# Fitting a minibinder to a peptidase domain

How can a small helical protein hold a surface that mixes oily side chains, charged groups and a stretch of exposed backbone? The oily groups favor burial, while polar groups need new partners when they lose their water. This site on a Peptidase S24/S26A/S26B/S26C domain-containing protein from Bacillota poses that problem. All structures and binding outcomes here are computed predictions, and none has been measured.

Target sequence: MNYDYEGKENAITAEHLKNGEVCKVIGFGQSMSPILKSGQPVICEPVTEETDLKKNDIVLCKVKGKYYLHKISAIKNGVSYQISNNHGHVNGTISRNNIYGKVIEIL

Starting binder, 93 residues: MLKSEKALKKIRKDVKKAKKAGDTKKIKKLKKRIKKAIKELQKENKNSPKIKFPSIEGVAQLTLRVVADKEATLDDLDEALKYAILAVKAAEV

Backbone model:
């Protein structure tokens, strides 16, 4: 039986970020290598109206019902954010409402 | 969380031994040990005064689901312990 450890932990982390809490978070797998390896702890701060979101920021976000700790690969018209892994695979394009946290430190 | 890391590693060693031997009769006893260790991990994580680390709770919740699943295999137990150990190691950083 397959269990989605990364999706489960990211969903719980998103709830804490929505509540304004700075979180330590880890990702699993190789999707963000070499920037983040599996189990790499990072510090993720809540995204607010004041947060500056730029290309290549790593964000905790929701794309098509799934939670990711991935990067902003493009910003479209200043309002839409393309989310991709670190290997060129696009997850989708979302609005700021679906970006809950921004990585501010890699531990 | 060094206490939890040591406990989980010890259980994982026994899971790997049971896998190598094909000893599926050990699953029920191993599940009880995993459940106990995960409950202790949840307690430790709740009492931490530092930055929130919800990844620990997420992995703990899914591991408890694995041990409650009567269809769970020794491979499922090994995988759950792998992710729990990764999370506990990250908590120490």
């Amino acid at each position: 039986m397959n269990y989605d450890y990364e999706g489960k932990e990211n969903a719980i982390t998103a709830e804490h970020l929505k509540n304004g809490e700075v979180c330590k978070v880890i990702g699993f797998g190789q999707s963000m290598s070499p920037i983040l390896k599996s189990g790499q702890p990072v510090i993720c701060e809540p995204v607010t109206e004041e947060t500056d979101l730029k290309k290549n920021d790593i964000v905790l976000c929701k794309v098509k019902g799934k939670y990711y700790l991935h990067k902003i690969s493009a910003i479209k018209n200043g309002v839409s954010y393309q989310i991709s892994n670190n290997h060129g695979h696009v997850n989708g394009t979302i609005s700021r409402n679906n970006i809950y946290g921004k990585v501010i430190e890699i531990l | 969380m060094l206490k939890s890391e040591k406990a989980l590693k010890k259980i994982r060693k026994d899971v790997k031994k049971a896998k190598k031997a094909g000893d599926t009769k050990k699953i029920k006893k191993l599940k009880k040990r995993i459940k106990k260790a995960i409950k202790e991990l949840q307690k430790e994580n709740k009492n931490s005064p530092k930055i929130k680390f919800p990844s620990i709770e997420g992995v703990a919740q899914l591991t408890l689901r694995v041990v409650a699943d009567k269809e769970a295999t020794l491979d499922d137990l090994d995988e759950a312990l792998k992710y729990a150990i990764l999370a506990v190691k990250a908590a120490e950083v």

Each variant is built on the reference, the best design so far, and compared with it.

## The strand edge and the target's N-terminal patch

Binder Lys52 touches target Glu21 and makes a backbone hydrogen bond with Lys24, while binder Leu62 rests against target Tyr3, Asp4, Tyr5 and Lys8. What do K52E and L62Y do together?

The modelled interaction gets far weaker, and the binder cannot be placed reliably. Charge repulsion near Glu21 or crowding by the tyrosine could be responsible.

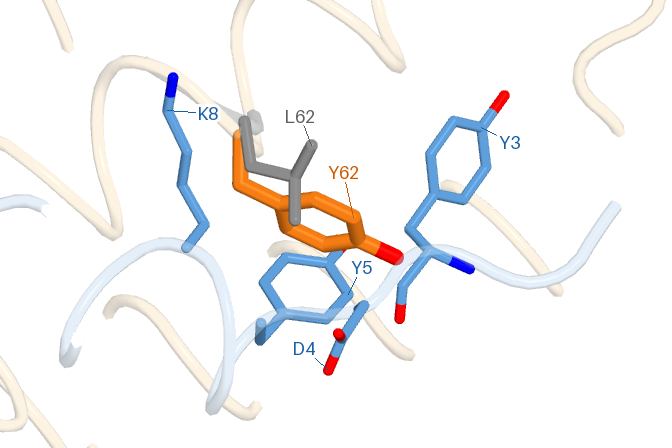
L62Y, overlaid on the reference pose, with the old side chain gray, the new one orange, and target Tyr3, Asp4, Tyr5 and Lys8 blue. Here and below, any dashes link polar atoms that lie close in one sampled model; only those that persist from model to model count as bonds in the text.

Binder Val66, in helix 3, lies against target Tyr3. What happens with V66W?

This replacement is predicted to destabilize the complex severely, leaving no dependable binding arrangement. Tryptophan's double ring is probably too large for the space valine occupies.

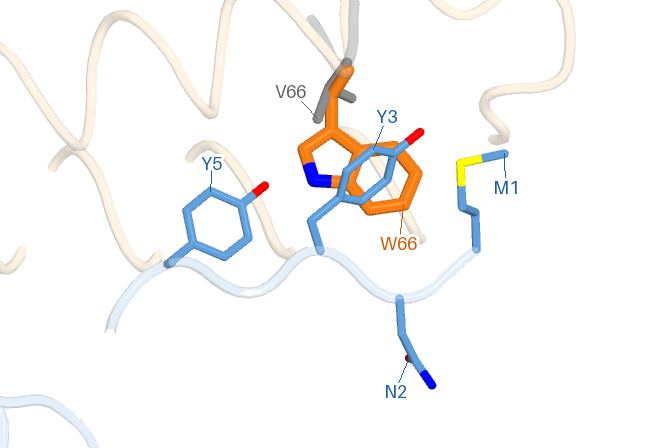
V66W, overlaid on the reference pose, with target Met1, Asn2, Tyr3 and Tyr5.

Binder Ala91, in helix 4, only grazes target Lys24. How does A91L fare?

The modelled interaction gets stronger, and A91L enters the reference. Leu91 hydrogen-bonds to Lys24 through its backbone. Binder Ser55 switches its hydrogen bond from target Glu9 to Thr13, and binder Leu62 leaves target Tyr3 and Asp4, so the larger side chain may work by adjusting how the binder sits.

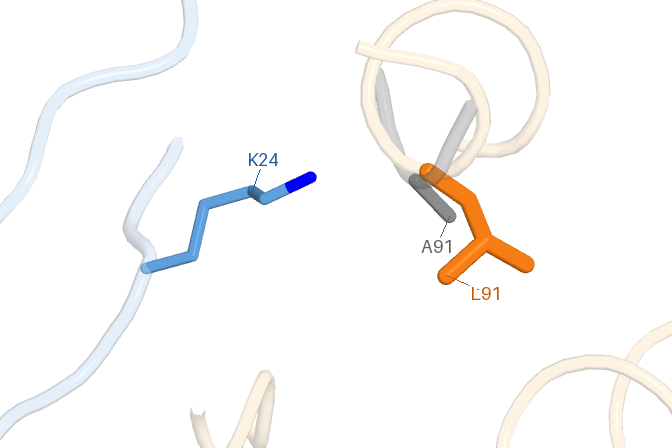
A91L beside target Lys24.

Binder Ala90 touches target Pro41 and bonds to Lys24 through its backbone, and binder Lys52 still meets target Glu21 and Lys24. What follows from K52R with A90I?

The pair is predicted to destabilize the complex. Both backbone bonds survive and Ile90 reaches target Ile26, but Arg52 leaves Glu21, and binder Phe53, Val59 and Val93 lose target Val25, Phe28 and Pro41, respectively. Added bulk may buy local contact at the expense of the wider fit.

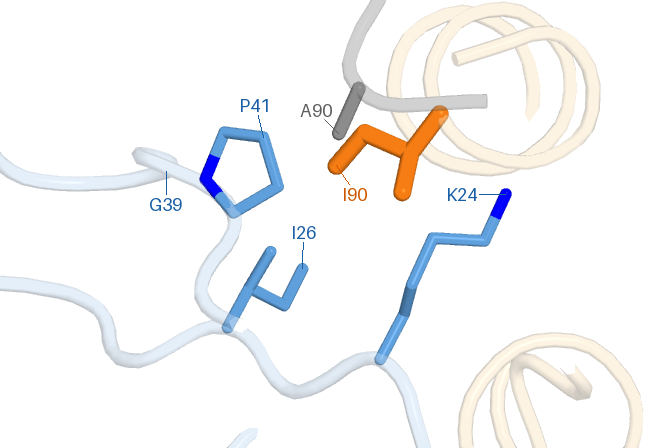
A90I with target Lys24, Ile26, Gly39 and Pro41.

Binder Phe53 lies along target Lys24, Val25 and Ile26. Binder Leu62 meets target Tyr5 and Lys8, binder Tyr83 meets Tyr5 and Phe28, and binder Val93 meets Pro41 and Leu107. What if F53W, L62Y, Y83L and V93L are combined?

A much weaker modelled interaction results, with no trustworthy placement of the binder. L62Y again accompanies a large loss, but any of these changes in shape could contribute.

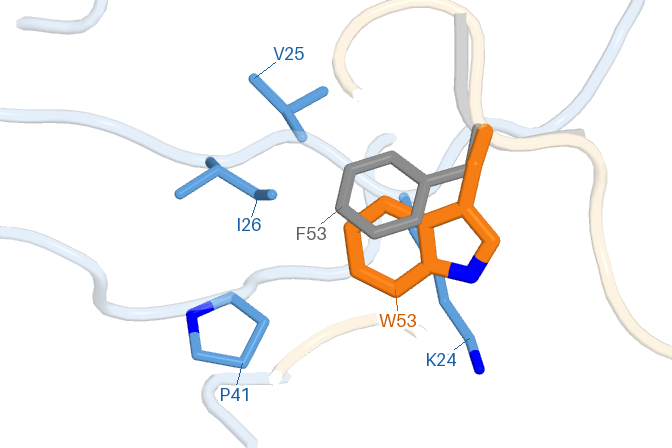
F53W with target Lys24, Val25, Ile26 and Pro41.

## The start of helix 3 and its neighbors

Binder Glu57 has no consistent contact with the target. What does E57I do?

It is predicted to stabilize the complex and is carried forward. Ile57 has no steady partner either, although binder Ser55 returns from target Thr13 to Glu9 and binder Leu86 picks up target Gly39. These contacts do not clearly explain the gain.

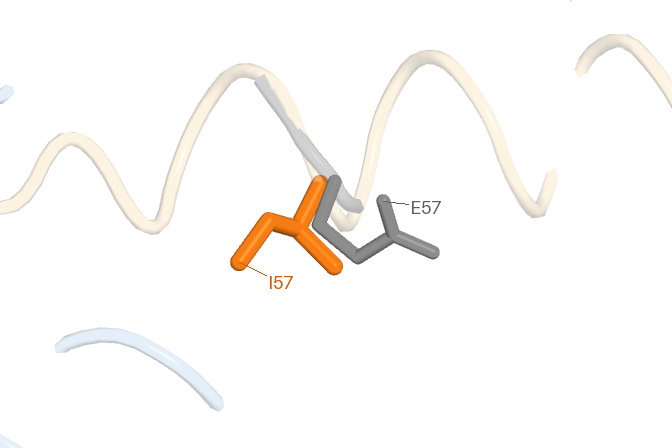
E57I, with no target residue near enough to be drawn.

Binder Phe53 now touches target Lys24 and Ile26, and binder Ser55 hydrogen-bonds to target Glu9 and the Ile26 backbone. Binder Tyr83 covers target Tyr5 and Phe28, and binder Leu86 covers Phe28 and Gly39. How does the complex respond to F53Q, S55N, Y83I and L86Y?

The modelled interaction weakens sharply, and no reliable bound structure emerges. Losing the rings at 53 and 83 or enlarging residues 55 and 86 could each spoil the fit.

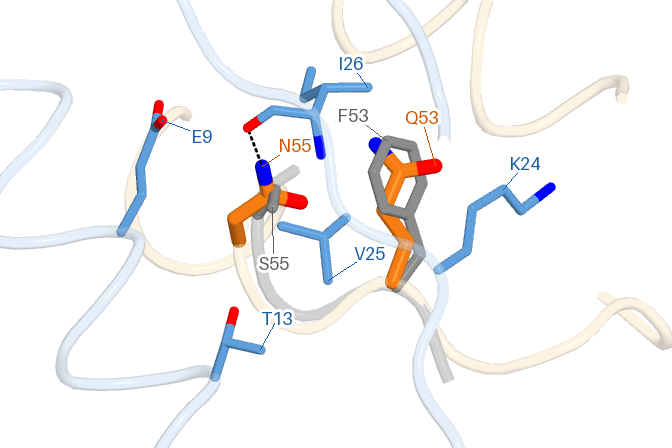
S55N and F53Q with target Glu9, Thr13, Lys24, Val25 and Ile26.

Binder Pro54 nestles among target Ile12, Thr13, His16 and Cys23, while binder Tyr83 remains on target Tyr5 and Phe28. What comes of P54S with Y83H?

The modelled interaction strengthens, making this variant the reference. Ser54 touches Thr13 and Cys23 and hydrogen-bonds to Thr13 and the target's Lys24 backbone, and His83 keeps both aromatic partners. Binder Lys52, Ser55 and Ile57 gain target His16, Val25 and Ile12, respectively. This comparison alone cannot assign the credit to either replacement.

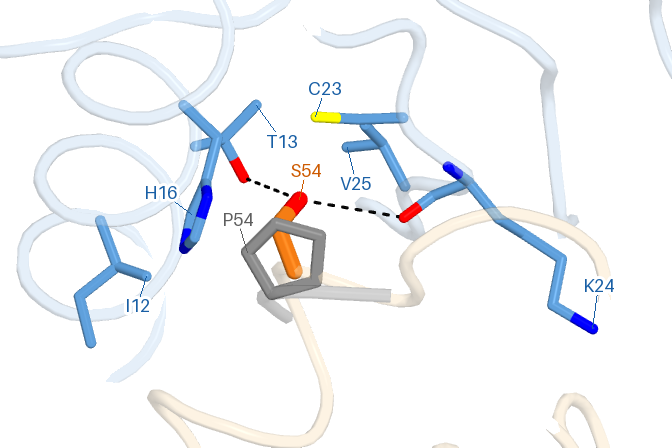
P54S with target Ile12, Thr13, His16, Cys23, Lys24 and Val25.

With binder Ser54 bonded to target Thr13 and Lys24, what does the reversal S54P do while His83 stays?

Predicted stability is about the same, and the reference keeps serine. Proline gives up the hydrogen bonds but recovers target Ile12 and His16, apparently an even trade. This points to Y83H as the likelier source of the preceding gain. New hydrogen bonds need not add stability, since they replace bonds to water.

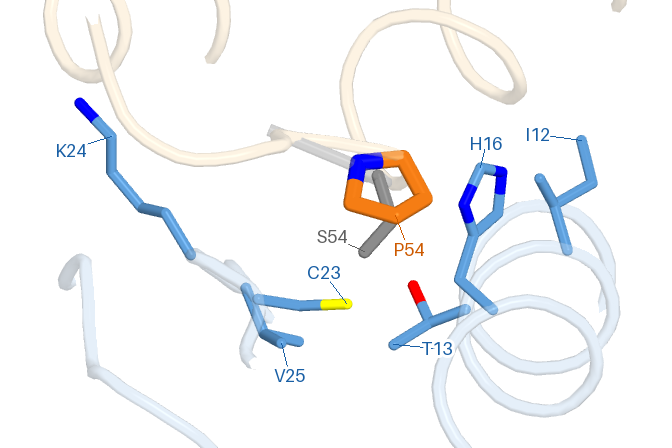
S54P with target Ile12, Thr13, His16, Cys23, Lys24 and Val25.

## Around target Tyr5, Ile26 and Phe28

Binder His83 sits against target Tyr5 and Phe28. How does H83M compare?

Methionine is predicted to destabilize the complex greatly. It touches the same target residues, so the contacts alone do not explain the drop. A flat ring, as in histidine or tyrosine, may suit these aromatic partners better than a flexible chain.

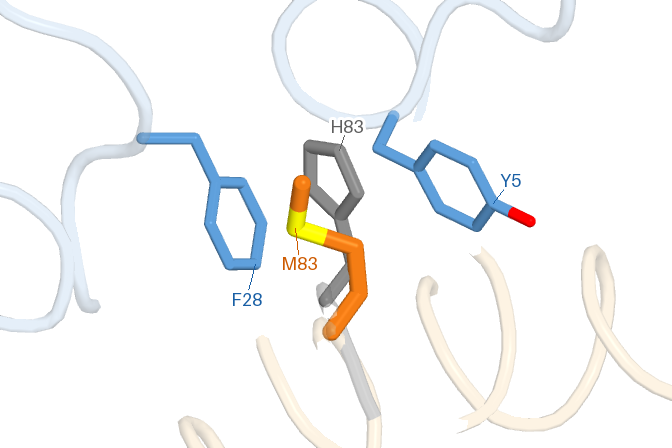
H83M with target Tyr5 and Phe28.

Binder Phe53 covers target Lys24 and Ile26, and binder Leu62 again spans target Tyr3, Asp4, Tyr5 and Lys8. What happens when F53D and L62E make both acidic?

The modelled interaction becomes far weaker. Asp53 retains only Lys24, Glu62 merely brushes Tyr3, and binder Ser54 loses its side-chain bond to the Lys24 backbone. Charged groups are costly to bury and probably substitute poorly for nonpolar ones here, especially near target Asp4.

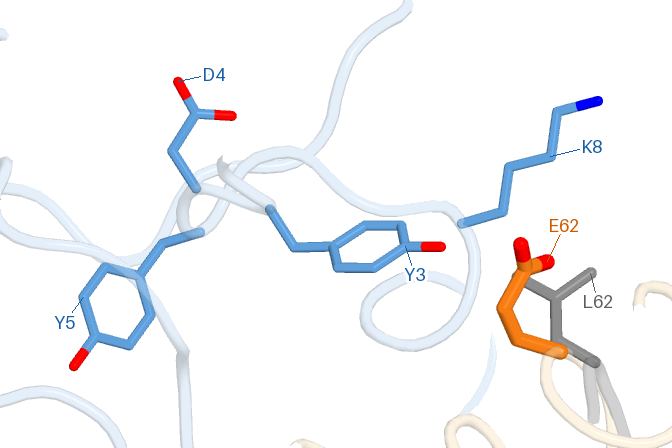
L62E with target Tyr3, Asp4, Tyr5 and Lys8.

Binder His83 contacts target Tyr5 and Phe28, whereas binder Leu91 now only skims target Lys24. Where do H83L and L91M lead?

A large destabilization is predicted. Both new residues keep those partners, but binder Gln61 loses target Lys8, and binder Ser54 loses its side-chain bond to Lys24. The result fits a preference for a ring at 83, though L91M may contribute.

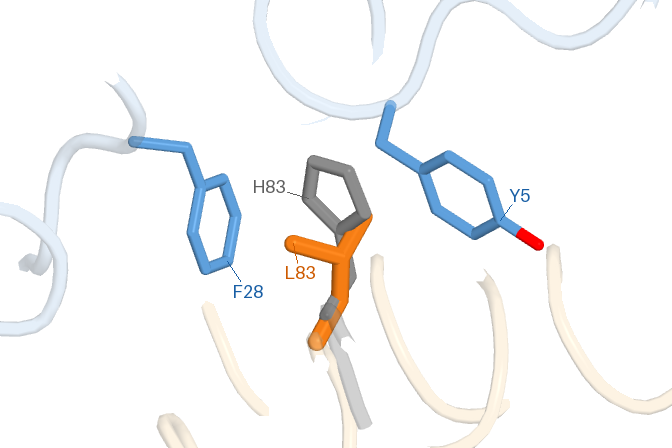
H83L with target Tyr5 and Phe28.

What about F53W with L62Q, replacing the binder's ring on target Lys24 and Ile26 and its leucine on target Tyr3, Asp4, Tyr5 and Lys8?

Together they make the modelled interaction much weaker. Trp53 loses Ile26, while Gln62 touches Tyr5 and bonds to the Asp4 backbone. Hydrogen bonds from binder Ser54 to Lys24 and binder Gln61 to Lys8 disappear, suggesting that one or both replacements unsettle their neighbors.

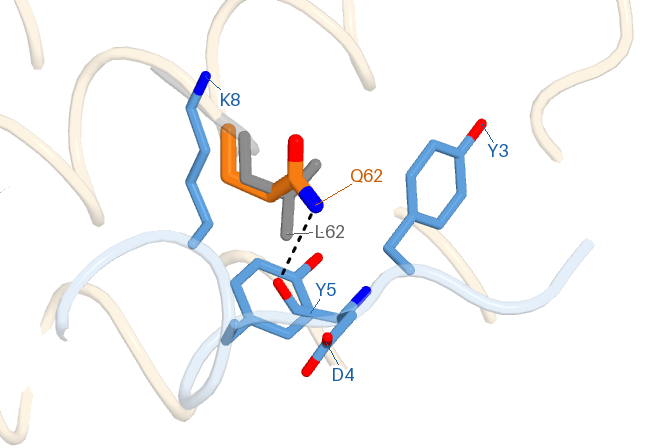
L62Q with target Tyr3, Asp4, Tyr5 and Lys8.

Binder Ala87 makes only glancing contact with target Ile26. What does the longer side chain of A87M do?

It is predicted to destabilize the complex heavily. Met87 engages Ile26 no better, and binder Ser54 loses its side-chain bond to target Lys24. Methionine may lack room here, since a light contact need not signal a cavity.

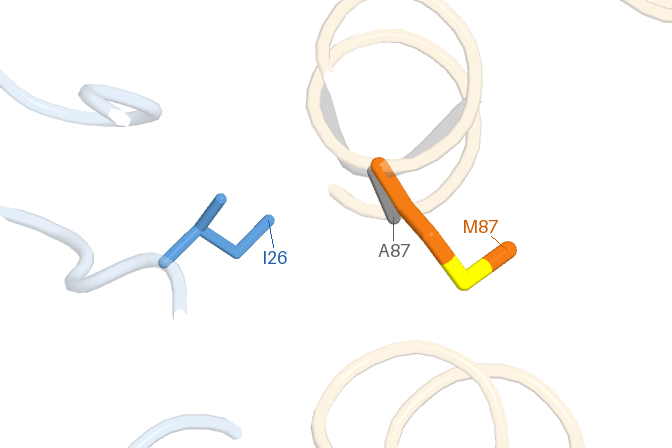
A87M beside target Ile26.

## The rim and the loop along the strand

Binder Glu71 lies in a loop with no lasting target contact. What is the effect of the charge reversal E71K?

The modelled interaction is essentially unchanged, and the reference stays. Lys71 only grazes target Met1 and probably remains mostly in water.

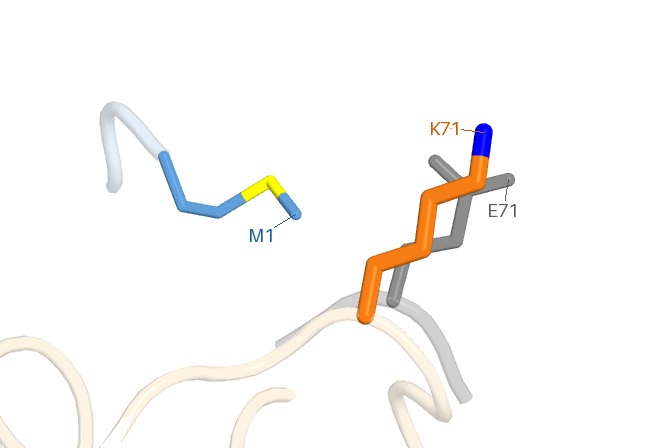
E71K near target Met1.

Binder Glu79, in helix 4, lightly touches target Tyr5. How does E79R fare?

Predicted stability holds about level, so Glu79 stays. Arg79 just brushes target Tyr3, suggesting that neither charge matters much at this edge.

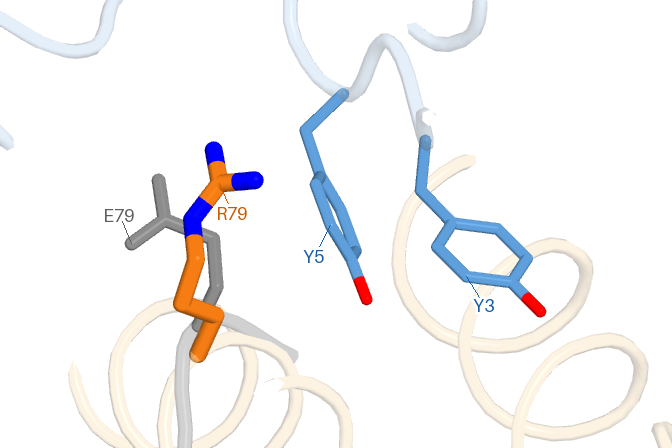
E79R with target Tyr3 and Tyr5.

Binder Lys52 touches target His16 and pairs with the Lys24 backbone, and binder Phe53 covers target Lys24 and Ile26. Binder Ser54 bonds to target Thr13 and Lys24, while binder Arg65 has no steady partner. What do K52I, F53Y, S54P and R65E do together?

The modelled interaction gets stronger, and all are kept. Ile52 preserves lysine's contacts and adds target Cys23, Tyr53 keeps phenylalanine's partners, and Pro54 returns to target Ile12, Thr13, His16 and Cys23. Glu65 grazes target Lys8, while binder Ile57 leaves Ile12. Extra nonpolar contact at 52 or charge attraction at 65 could help, but neither is tested alone.

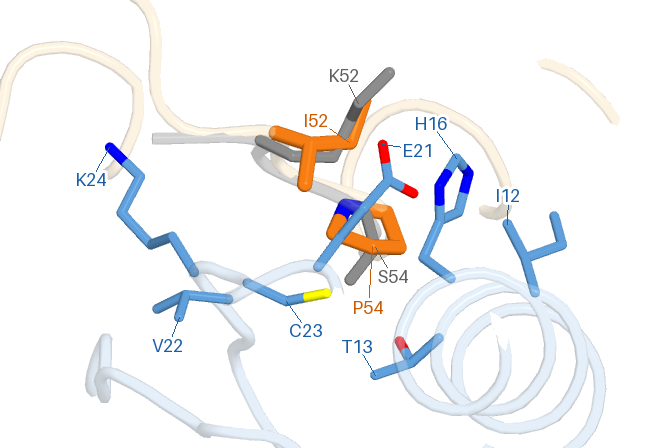
S54P and K52I with target Ile12, Thr13, His16, Glu21, Val22, Cys23 and Lys24.

## The whole interface

This variant is the best overall, with a confidently predicted interface and a far stronger modelled interaction than the start. It carries K52I, F53Y, E57I, R65E, Y83H and A91L.

Final sequence: MLKSEKALKKIRKDVKKAKKAGDTKKIKKLKKRIKKAIKELQKENKNSPKIIYPSIIGVAQLTLEVVADKEATLDDLDEALKHAILAVKALEV

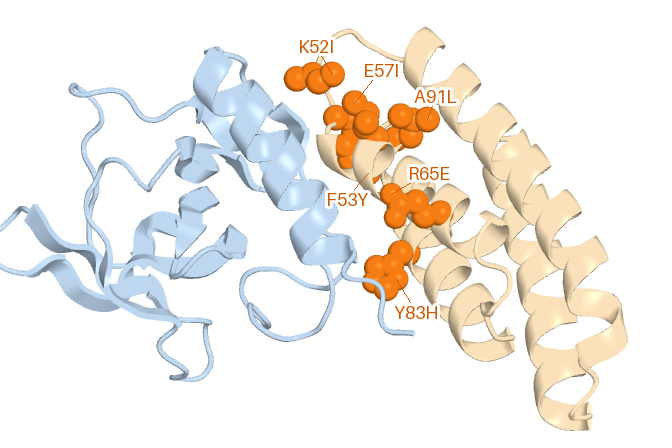
The final complex, with the target pale blue, the binder pale orange and side chains that differ from the start as orange spheres.

The predictions favor a binder loop that follows the target strand, with Ile51 against it and residue 52 paired to the backbone of target Lys24. Isoleucine fits at binder position 52, phenylalanine or tyrosine at 53, and proline or serine at 54. In helix 3, Ser55 and Gln61 supply hydrogen bonds, while the nonpolar Leu62 and Val66 cover the target's N-terminal patch.

In helix 4, the predictions favor a ring at 83, apparently histidine most of all, against target Tyr5 and Phe28, along with alanine at 87 and leucine at 91. They also favor isoleucine at 57 in helix 3, for unclear reasons, and are indifferent to charge reversal at 71 and 79.

The clearest things to avoid are tryptophan at 66 and methionine at 83 or 87. Tyrosine or polar residues at 62, tryptophan, glutamine or aspartate at 53, and isoleucine at 90 also look unfavorable, though that evidence comes only from combined replacements.